Q: The target is a DUF4783 domain-containing protein from Bacteroidota, with this sequence: MHLIFSLMTAIALSIGVGEIPYAAIERGFETNNPSEIVKYGKEKILINVLGKEGAYSQSQAGLILKDFFTKNPGSKFDFYFKGKESSDGSFAIGNYASRGQEFRVTVHFKKLGSDYKIESLTIENS

The starting antibody Fv, numbered sequentially along each chain, is: VH: EVKLLESGGGLVQPGGSQKLSCAASGFTFSRHVMSWVRQAPGKGLEWIGEIAFDPGFANYTPSLKDKFIISRDNAKNTLYLQMSKVRSEDTALYYCARNRPRPIEYWGQGTTLTVSS VL: DIVMTQAAFSNPVTLGTSASISCRSSKSLVKSNGTTYLYWYLQKPGQSPQLLIYQASNRASGVPDRFSSSGSGTDFTLRISRVEAEDVGVYYCAQMLETPFTFGGGTKLEIK

A model of the two together, with the target as the first chain:
């Protein structure tokens, strides 16, 4: 298995090749794992989950998402729109399916230093 | 029922400009990603691009990026395709499409642009 | 850009028999989560395209179960059991793993 991250490859990845963590966030939704999602957030994340709005810490946002997943368990999620990455950030839209109901998930990312952070996350009925 | 109706096609001279419209009804237009796809006579399908419901976020086929601008007016439930510097190879049937719940699942009937000298 | 390749024509088929339409992508369409971003469309004569298969294996709403899709990575096959006259048209594969989204050239299904 040659999945070796060379020093140059690791340096390029760690210098922020501008990678938005789409796969990790998708995995977080697919496994109903709030911590896998909110760890990519800013210190305060603008949240709107089915009308529950506010600016929350990562841990508070995690509790809101935990409540959402408890009420709406599912294993299917995909980002179906990904805006171009830029020095200012990006925008993405995904679909989360829970037992025949679908939710539109909208994420705004802001570039802070070498990383993209979730600035806002909205979940609404499709 | 979802309805998409393209308009604004017709005859245009090479080097000219044209703006196509797509009137949408039967769904919440302001919350849907929309696409343009074209089909030259006797040819296959070519994706032009897509636009999110925030008008500042659009993706394009790279070779068309400098010629075509996708825009939308959410208040009028209308999608637009602005074309400039058209050439004979831009002659095609232009389709408006909605991307959800399945990617590019709902299509209009198309409007024909003919580029001829 | 991901190139999608199809033959322009299928072998002609007899009504009631099976047909297969092949598609190849220049790059794997499988995402790290296991989802395959391959799609099939049918364009009947004089009509707009219609979605048949999404994410490689799922039939779109209203599509008969005689339509199925198989394949992995870069090689895909649409199978039509018990071909009917209404199945005549051009079948397009498409990838939606990354922009620009791209279509194959289309394969015309012909009846003997």
């Amino acid at each position: 298995m040659h999945l070796i991250f060379s020093l140059m490859t690791a340096i390029a990845l760690s210098i922020g090749v501008g990678e938005i963590p789409y796969a990790a966030i998708e995995r977080g939704f697919e496994t109903n794992n709030p911590s896998e999602i909110v760890k990519y957030g800013k210190e305060k994340i603008l949240i709107n989950v089915l009308g529950k709005e506010g600016a929350y810490s990562q841990s508070q946002a995690g509790l809101i998402l935990k409540d959402f997943f408890t009420k709406n368990p599912g294993s299917k999620f995909d980002f179906y729109f990904k805006g171009k990455e830029s020095s200012d950030g990006s925008f993405a839209i995904g679909n989360y399916a829970s037992r025949g109901q679908e939710f539109r998930v909208t994420v705004h990312f802001k570039k802070l230093g070498s990383d993209y952070k979730i600035e806002s996350l909205t979940i609404e009925n499709s | 029922e979802v309805k998409l109706l393209e308009s604004g096609g017709g005859l245009v001279q090479p080097g000219g400009s044209q703006k196509l419209s797509c009137a949408a009804s039967g769904f919440t237009f302001s919350r849907h990603v929309m696409s343009w796809v074209r089909q030259a006579p006797g040819k296959g399908l070519e994706w032009i691009g897509e636009i999110a419901f925030d008008p500042g976020f659009a993706n394009y086929t790279p070779s068309l990026k400098d010629k075509f601008i996708i825009s939308r007016d959410n208040a009028k439930n209308t999608l637009y395709l602005q074309m400039s510097k058209v050439r004979s190879e831009d002659t095609a049937l232009y389709y408006c499409a909605r991307n959800r719940p399945r990617p590019i699942e709902y299509w209009g009937q198309g409007t024909t642009l003919t580029v001829s000298s | 850009d991901i190139v999608m390749t199809q033959a322009a024509f299928s072998n002609p088929v007899t009504l009631g028999t099976s047909a297969s339409i092949s598609c190849r992508s220049s790059k794997s369409l499988v995402k790290s989560n296991g989802t395959t971003y391959l799609y099939w469309y049918l364009q009947k004569p004089g009509q707009s395209p219609q979605l048949l298969i999404y994410q490689a294996s799922n039939r779109a709403s209203g599509v008969p179960d005689r339509f199925s899709s198989s394949g992995s990575g870069t090689d895909f096959t649409l199978r039509i059991s018990r071909v009917e006259a209404e199945d005549v048209g051009v079948y397009y594969c498409a990838q939606m793993l990354e922009t620009p989204f791209t279509f194959g050239g289309g394969t015309k299904l012909e009846i003997k």

Where does it sit?

A: Mainly on the target's strands, where heavy-chain loops cover Tyr80, Phe81, Phe91 and Ile93, with Asp78, Asn95, Glu102 and Arg104 nearby. Light-chain CDR-L1 reaches the target's helical Glu26 and Glu30. All structures and binding effects here are computed, not measured. Each round is compared with the reference, the best design so far.

Q: What does heavy-chain Ile51Ala/Arg100His with light-chain Tyr37Phe do to binding?

A: It is predicted to weaken it greatly. In the reference, Arg100 in CDR-H3 lies against target Tyr80 and Asn95, while Ile51 grazes target Phe81 and Tyr37 grazes target Asp78. The variant has no reliable placement, so its contacts cannot single out a cause.

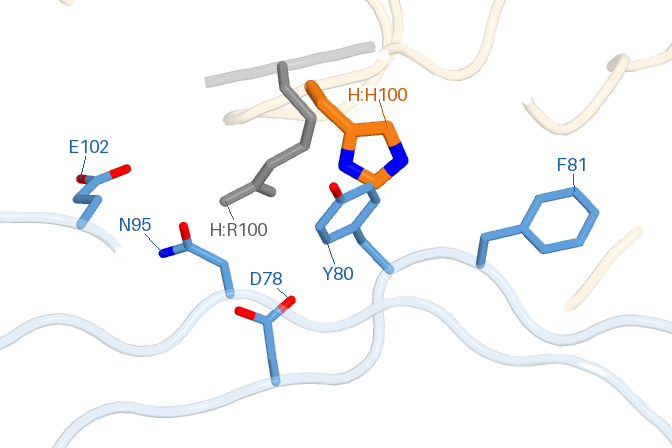
Heavy-chain Arg100His, laid onto the reference pose near target Tyr80 and Asn95, with the old side chain gray, the new orange and target residues blue. The close-ups each come from a single predicted structure, whose polar contacts are dashed; a bond that most other predictions lack is treated as absent in the text.

Q: Will heavy-chain Phe53Met/Asn59Phe let the binder engage the target more strongly?

A: No, far less strongly in the prediction, with no dependable pose. In CDR-H2, Phe53 rests against target Phe91, Ile93 and Arg104, and Asn59 hydrogen-bonds to the backbone of target Lys82. Methionine lacks the flat ring and phenylalanine cannot make that bond, so either could matter.

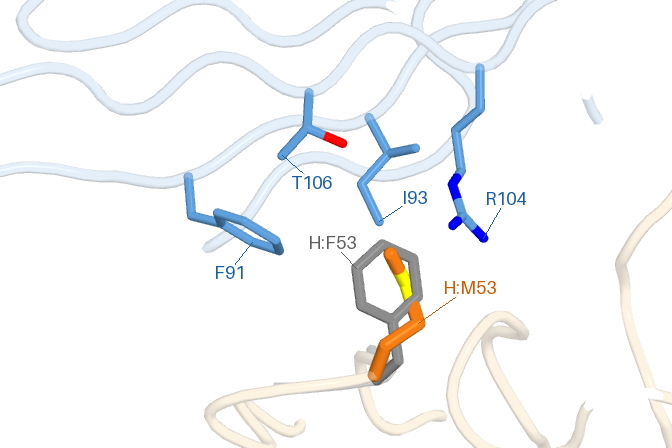
Heavy-chain Phe53Met beside target Phe91, Ile93 and Arg104.

Q: Should I expect heavy-chain Arg31Asn/Asn59Gly to leave binding intact, or change it?

A: Expect a large change for the worse. In CDR-H1, Asn31 still touches target Arg104, shedding arginine's like-charge repulsion there but also its salt bridge to target Glu124. Gly59 loses the bond to the target's Lys82 backbone, and contact with target Asn95 passes from heavy-chain Arg100 to Pro101. This round alone cannot apportion the loss.

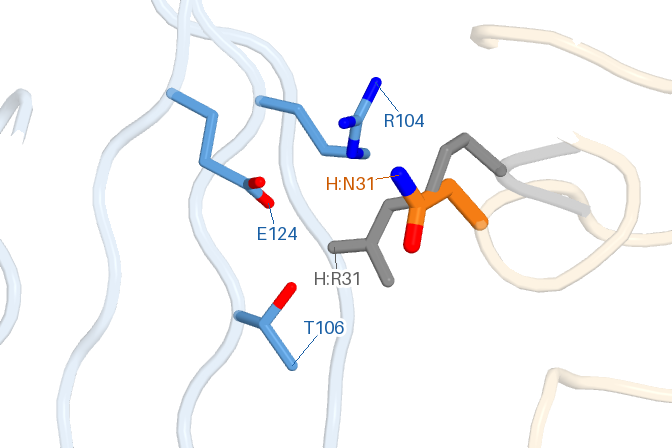
Heavy-chain Arg31Asn near target Arg104 and Glu124.

Q: Could heavy-chain Ala52Leu weaken the interaction?

A: Yes, it is predicted to weaken it severely. Ala52 in CDR-H2 nestles against target Phe81 and Phe91, whereas the leucine variant finds no convincing pose. Leucine suits aromatic neighbors chemically, so the likely problem is lack of room.

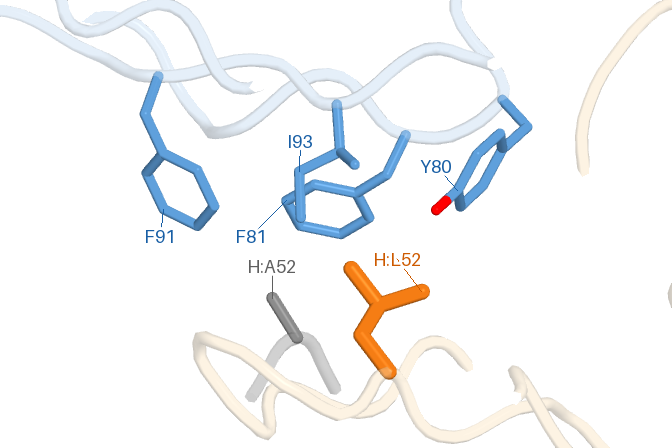
Heavy-chain Ala52Leu beside target Phe81 and Phe91.

Q: Would ordering heavy-chain Arg31Tyr/Arg102Tyr with light-chain Ser32Leu give me a better binder?

A: No, a worse one, as modelled. Tyr31 keeps contact with target Arg104 but cannot form the salt bridge to target Glu124. Position 102 loses its faint contact with target Glu102, as does position 32 with target Ala23, and heavy-chain Arg100 leaves target Asn95. The larger hydrophobic surfaces seem to find no new partners.

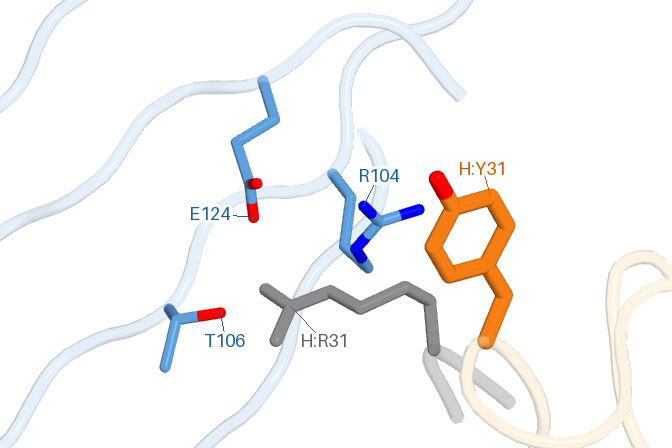
Heavy-chain Arg31Tyr near target Arg104 and Glu124.

Q: True or false: heavy-chain Phe53Leu/Arg100Asp with light-chain Tyr37Phe would favor binding.

A: False; predicted binding falls sharply. Leu53 keeps target Ile93 but loses Phe91 and Arg104. Asp100 hydrogen-bonds to target Tyr80 but leaves Asn95, and Phe37 leans on target Asp78. Heavy-chain Arg31 and light-chain Asn33 gain hydrogen bonds, to no net benefit. Lost ring coverage, or an added acid near the target's Asp78 and Glu102, may outweigh them.

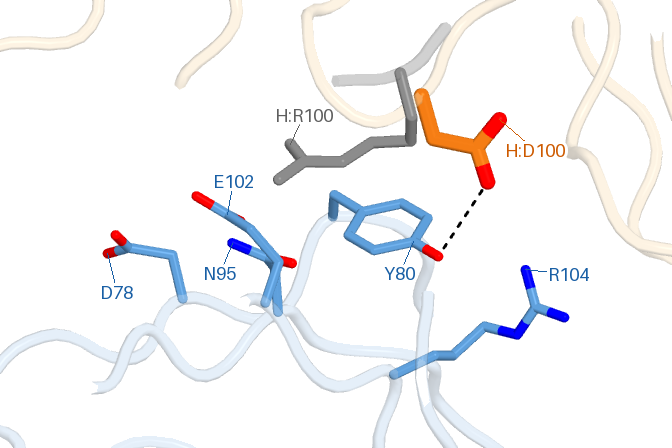
Heavy-chain Arg100Asp near target Asp78, Tyr80, Asn95 and Glu102.

Q: What does heavy-chain Arg100Leu with light-chain Lys31Arg/Tyr37Asp do to binding?

A: It greatly weakens predicted binding and leaves the pose uncertain. The substitutions replace Arg100, which meets target Tyr80 and Asn95, and Lys31, which forms a salt bridge with target Glu26. Asp37 would also put a negative charge near target Asp78, a plausible but unisolated penalty.

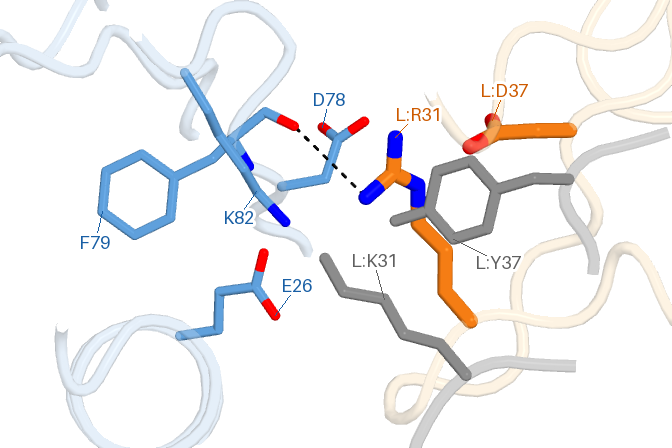
Light-chain Lys31Arg/Tyr37Asp near target Glu26 and Asp78.

Q: Will heavy-chain Arg31Asn alone let the binder engage more strongly?

A: No, about as strongly by prediction, so the reference stays. Asn31 retains contact with target Arg104, and losing the repulsion there may offset losing the bridge to target Glu124. That points to heavy-chain Asn59Gly as the likely trouble in the earlier pair.

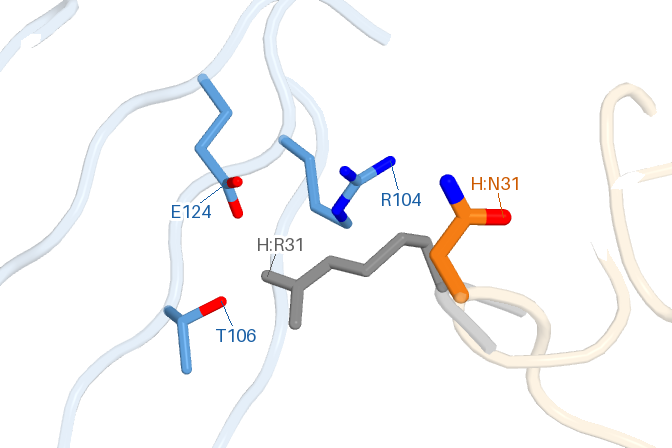
Heavy-chain Arg31Asn near target Arg104 and Glu124.

Q: Should I expect heavy-chain Glu50Leu/Arg100Phe/Arg102Glu to leave binding intact, or change it?

A: Expect it to become much worse. In the reference, Glu50 lies against target Phe81, Arg100 against target Tyr80 and Asn95, and Arg102 brushes target Glu102. No trustworthy pose emerges for the variant. Removing positive charge from CDR-H3 and adding an acid may suit this acidic patch poorly, though Leu50 could also contribute.

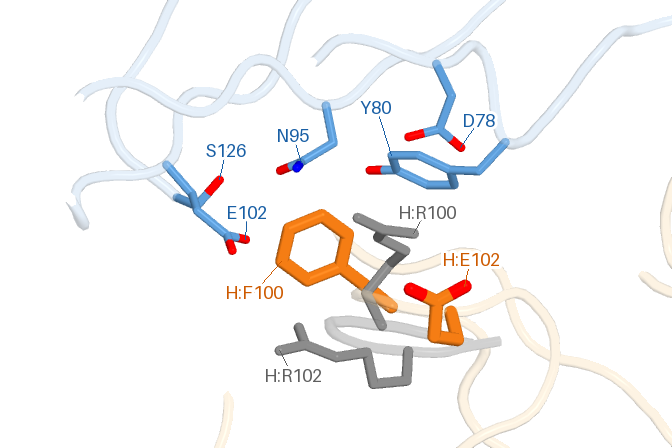
Heavy-chain Arg100Phe/Arg102Glu, laid onto the reference pose near target Asp78, Tyr80 and Glu102.

Q: Could heavy-chain Ala52Ser/Phe57Val/Pro103Asp weaken the interaction?

A: Unlikely; it is predicted to strengthen it, and this becomes the reference. Ser52, still small, keeps target Phe81 and Phe91. Val57 retains only Phe91, while heavy-chain Asn59 picks up Phe81. Asp103 has no lasting target contact, yet CDR-H3 rearranges: Arg100 leaves target Tyr80 and Asn95, Pro101 meets Tyr80, and Arg102 forms a salt bridge with target Asp78. That pairing may explain the gain, but no substitution earns individual credit.

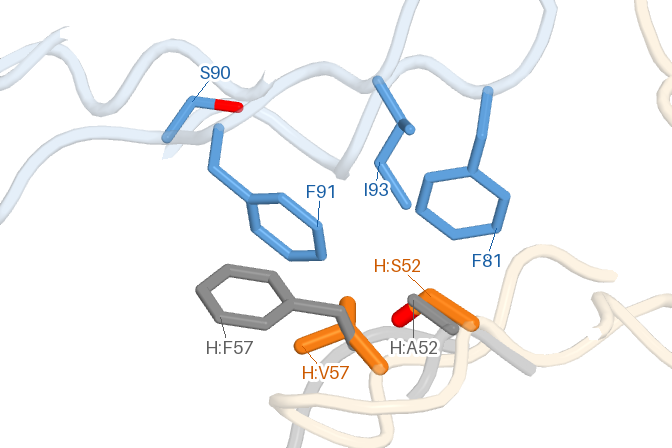
Heavy-chain Ala52Ser/Phe57Val beside target Phe81 and Phe91.

Q: Would ordering heavy-chain Arg31Gln with light-chain Phe101Tyr give me a better binder?

A: Yes, a better one in the prediction, and both substitutions carry forward. In this reference, Arg31's only notable interaction is repulsion from target Arg104, which neutral Gln31 merely skims. In CDR-L3, Tyr101 just reaches target Tyr80, where phenylalanine had no stable contact. Either change could be responsible.

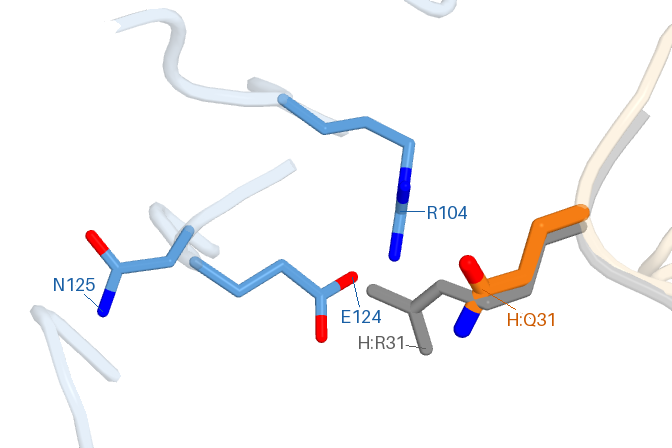
Heavy-chain Arg31Gln near target Arg104.

Q: True or false: heavy-chain Val57Gly with light-chain Lys31Asn would favor binding.

A: False; it is predicted to disfavor binding heavily. Lys31 now bridges target Glu26 and Asp78, whereas Asn31 manages only a hydrogen bond to Glu26. Gly57 trades valine's close fit against target Phe91 for glancing contact with Phe81 and Phe91, and heavy-chain Pro55 also loses Phe91. Both charge pairing and hydrophobic cover suffer.

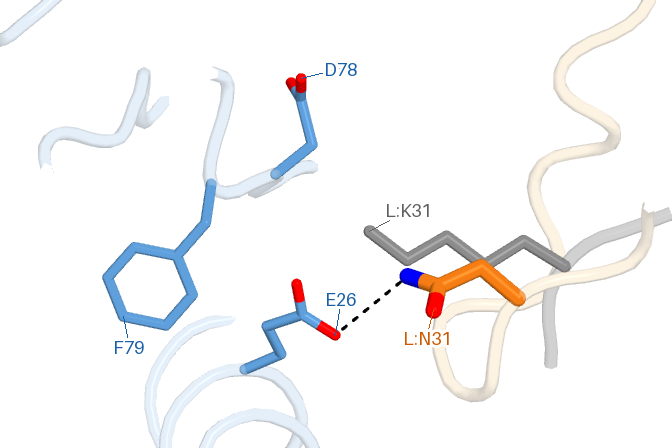
Light-chain Lys31Asn near target Glu26 and Asp78.

Q: What does heavy-chain Ile51Val with light-chain Tyr37Phe do to binding?

A: It weakens computed binding. Val51 grazes target Phe81 just as isoleucine does. Tyr37 hydrogen-bonds to target Asp78 in the reference, but Phe37 can only rest against it. The missing hydroxyl is the likelier cause, apparently not offset by light-chain Asn33 settling against target Glu30.

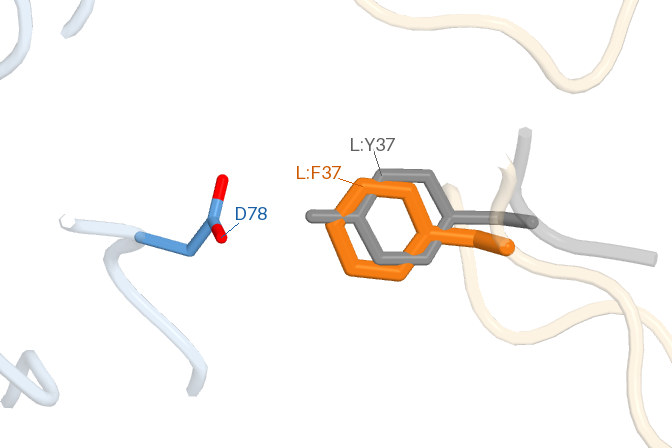
Light-chain Tyr37Phe beside target Asp78.

Q: Will heavy-chain Pro101His let the binder engage more strongly?

A: Yes, more strongly in the prediction, so it is kept. Proline touches target Tyr80, while histidine's polar ring reaches both Tyr80 and Asn95. Heavy-chain Arg100 gains a salt bridge with target Glu102, although light-chain Asn33 loses its hydrogen bond to target Glu30. Replacing rigid proline may let CDR-H3 fit better.

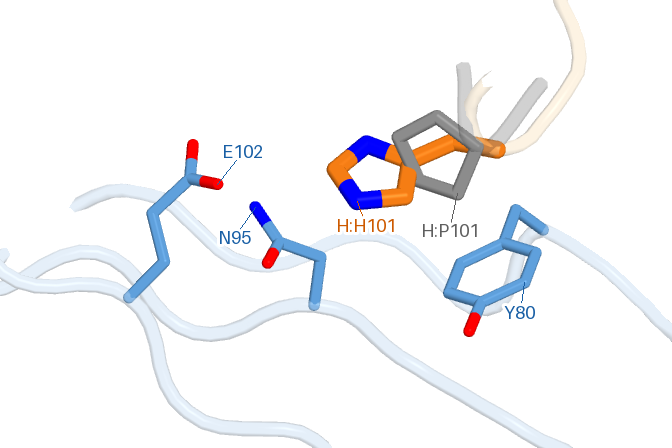
Heavy-chain Pro101His near target Tyr80, Asn95 and Glu102.

Q: Which design comes out best overall?

A: This last one, with heavy-chain Arg31Gln/Ala52Ser/Phe57Val/Pro101His/Pro103Asp and light-chain Phe101Tyr. It is predicted to bind far better than the start, with a confidently modelled interface. Its sequence is: VH: EVKLLESGGGLVQPGGSQKLSCAASGFTFSQHVMSWVRQAPGKGLEWIGEISFDPGVANYTPSLKDKFIISRDNAKNTLYLQMSKVRSEDTALYYCARNRHRDIEYWGQGTTLTVSS VL: DIVMTQAAFSNPVTLGTSASISCRSSKSLVKSNGTTYLYWYLQKPGQSPQLLIYQASNRASGVPDRFSSSGSGTDFTLRISRVEAEDVGVYYCAQMLETPYTFGGGTKLEIK

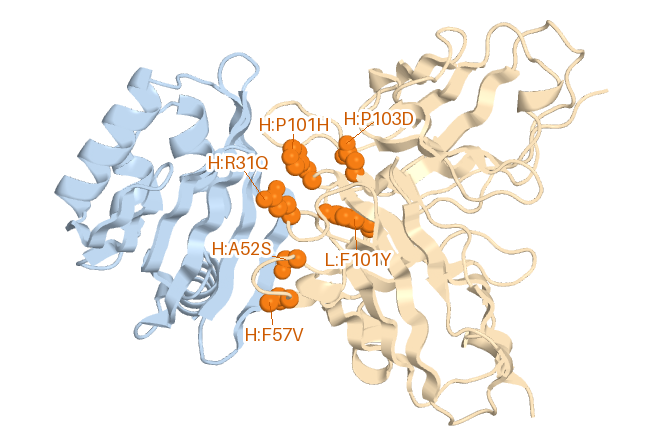
The final complex, with the target pale blue, the binder pale orange and side chains that differ from the start as orange spheres.

Q: What does this target want from a binder?

A: The predictions favor close cover of its hydrophobic patch, from heavy-chain Val33 on target Tyr80 and Phe81, a small residue at 52, Phe53 on target Ile93 and Arg104, and Pro55 and Val57 on target Phe91. Heavy-chain His101 suits target Tyr80 and Asn95, and Asn59 supplies a hydrogen bond to the target's Lys82 backbone.

They also favor positive or hydrogen-bonding partners for the target's acids: heavy-chain Arg100 for Glu102, heavy-chain Arg102 and light-chain Tyr37 for Asp78, and light-chain Lys31 for Glu26 and Asp78. Heavy-chain 31 can be neutral and polar beside target Arg104.

Avoid bulk at heavy-chain 52. Less certainly, because these changes come in combinations, avoid glycine at heavy-chain 57 or 59, losing the light-chain Tyr37 hydroxyl, and neutralizing or reversing the charges that face the target's acids.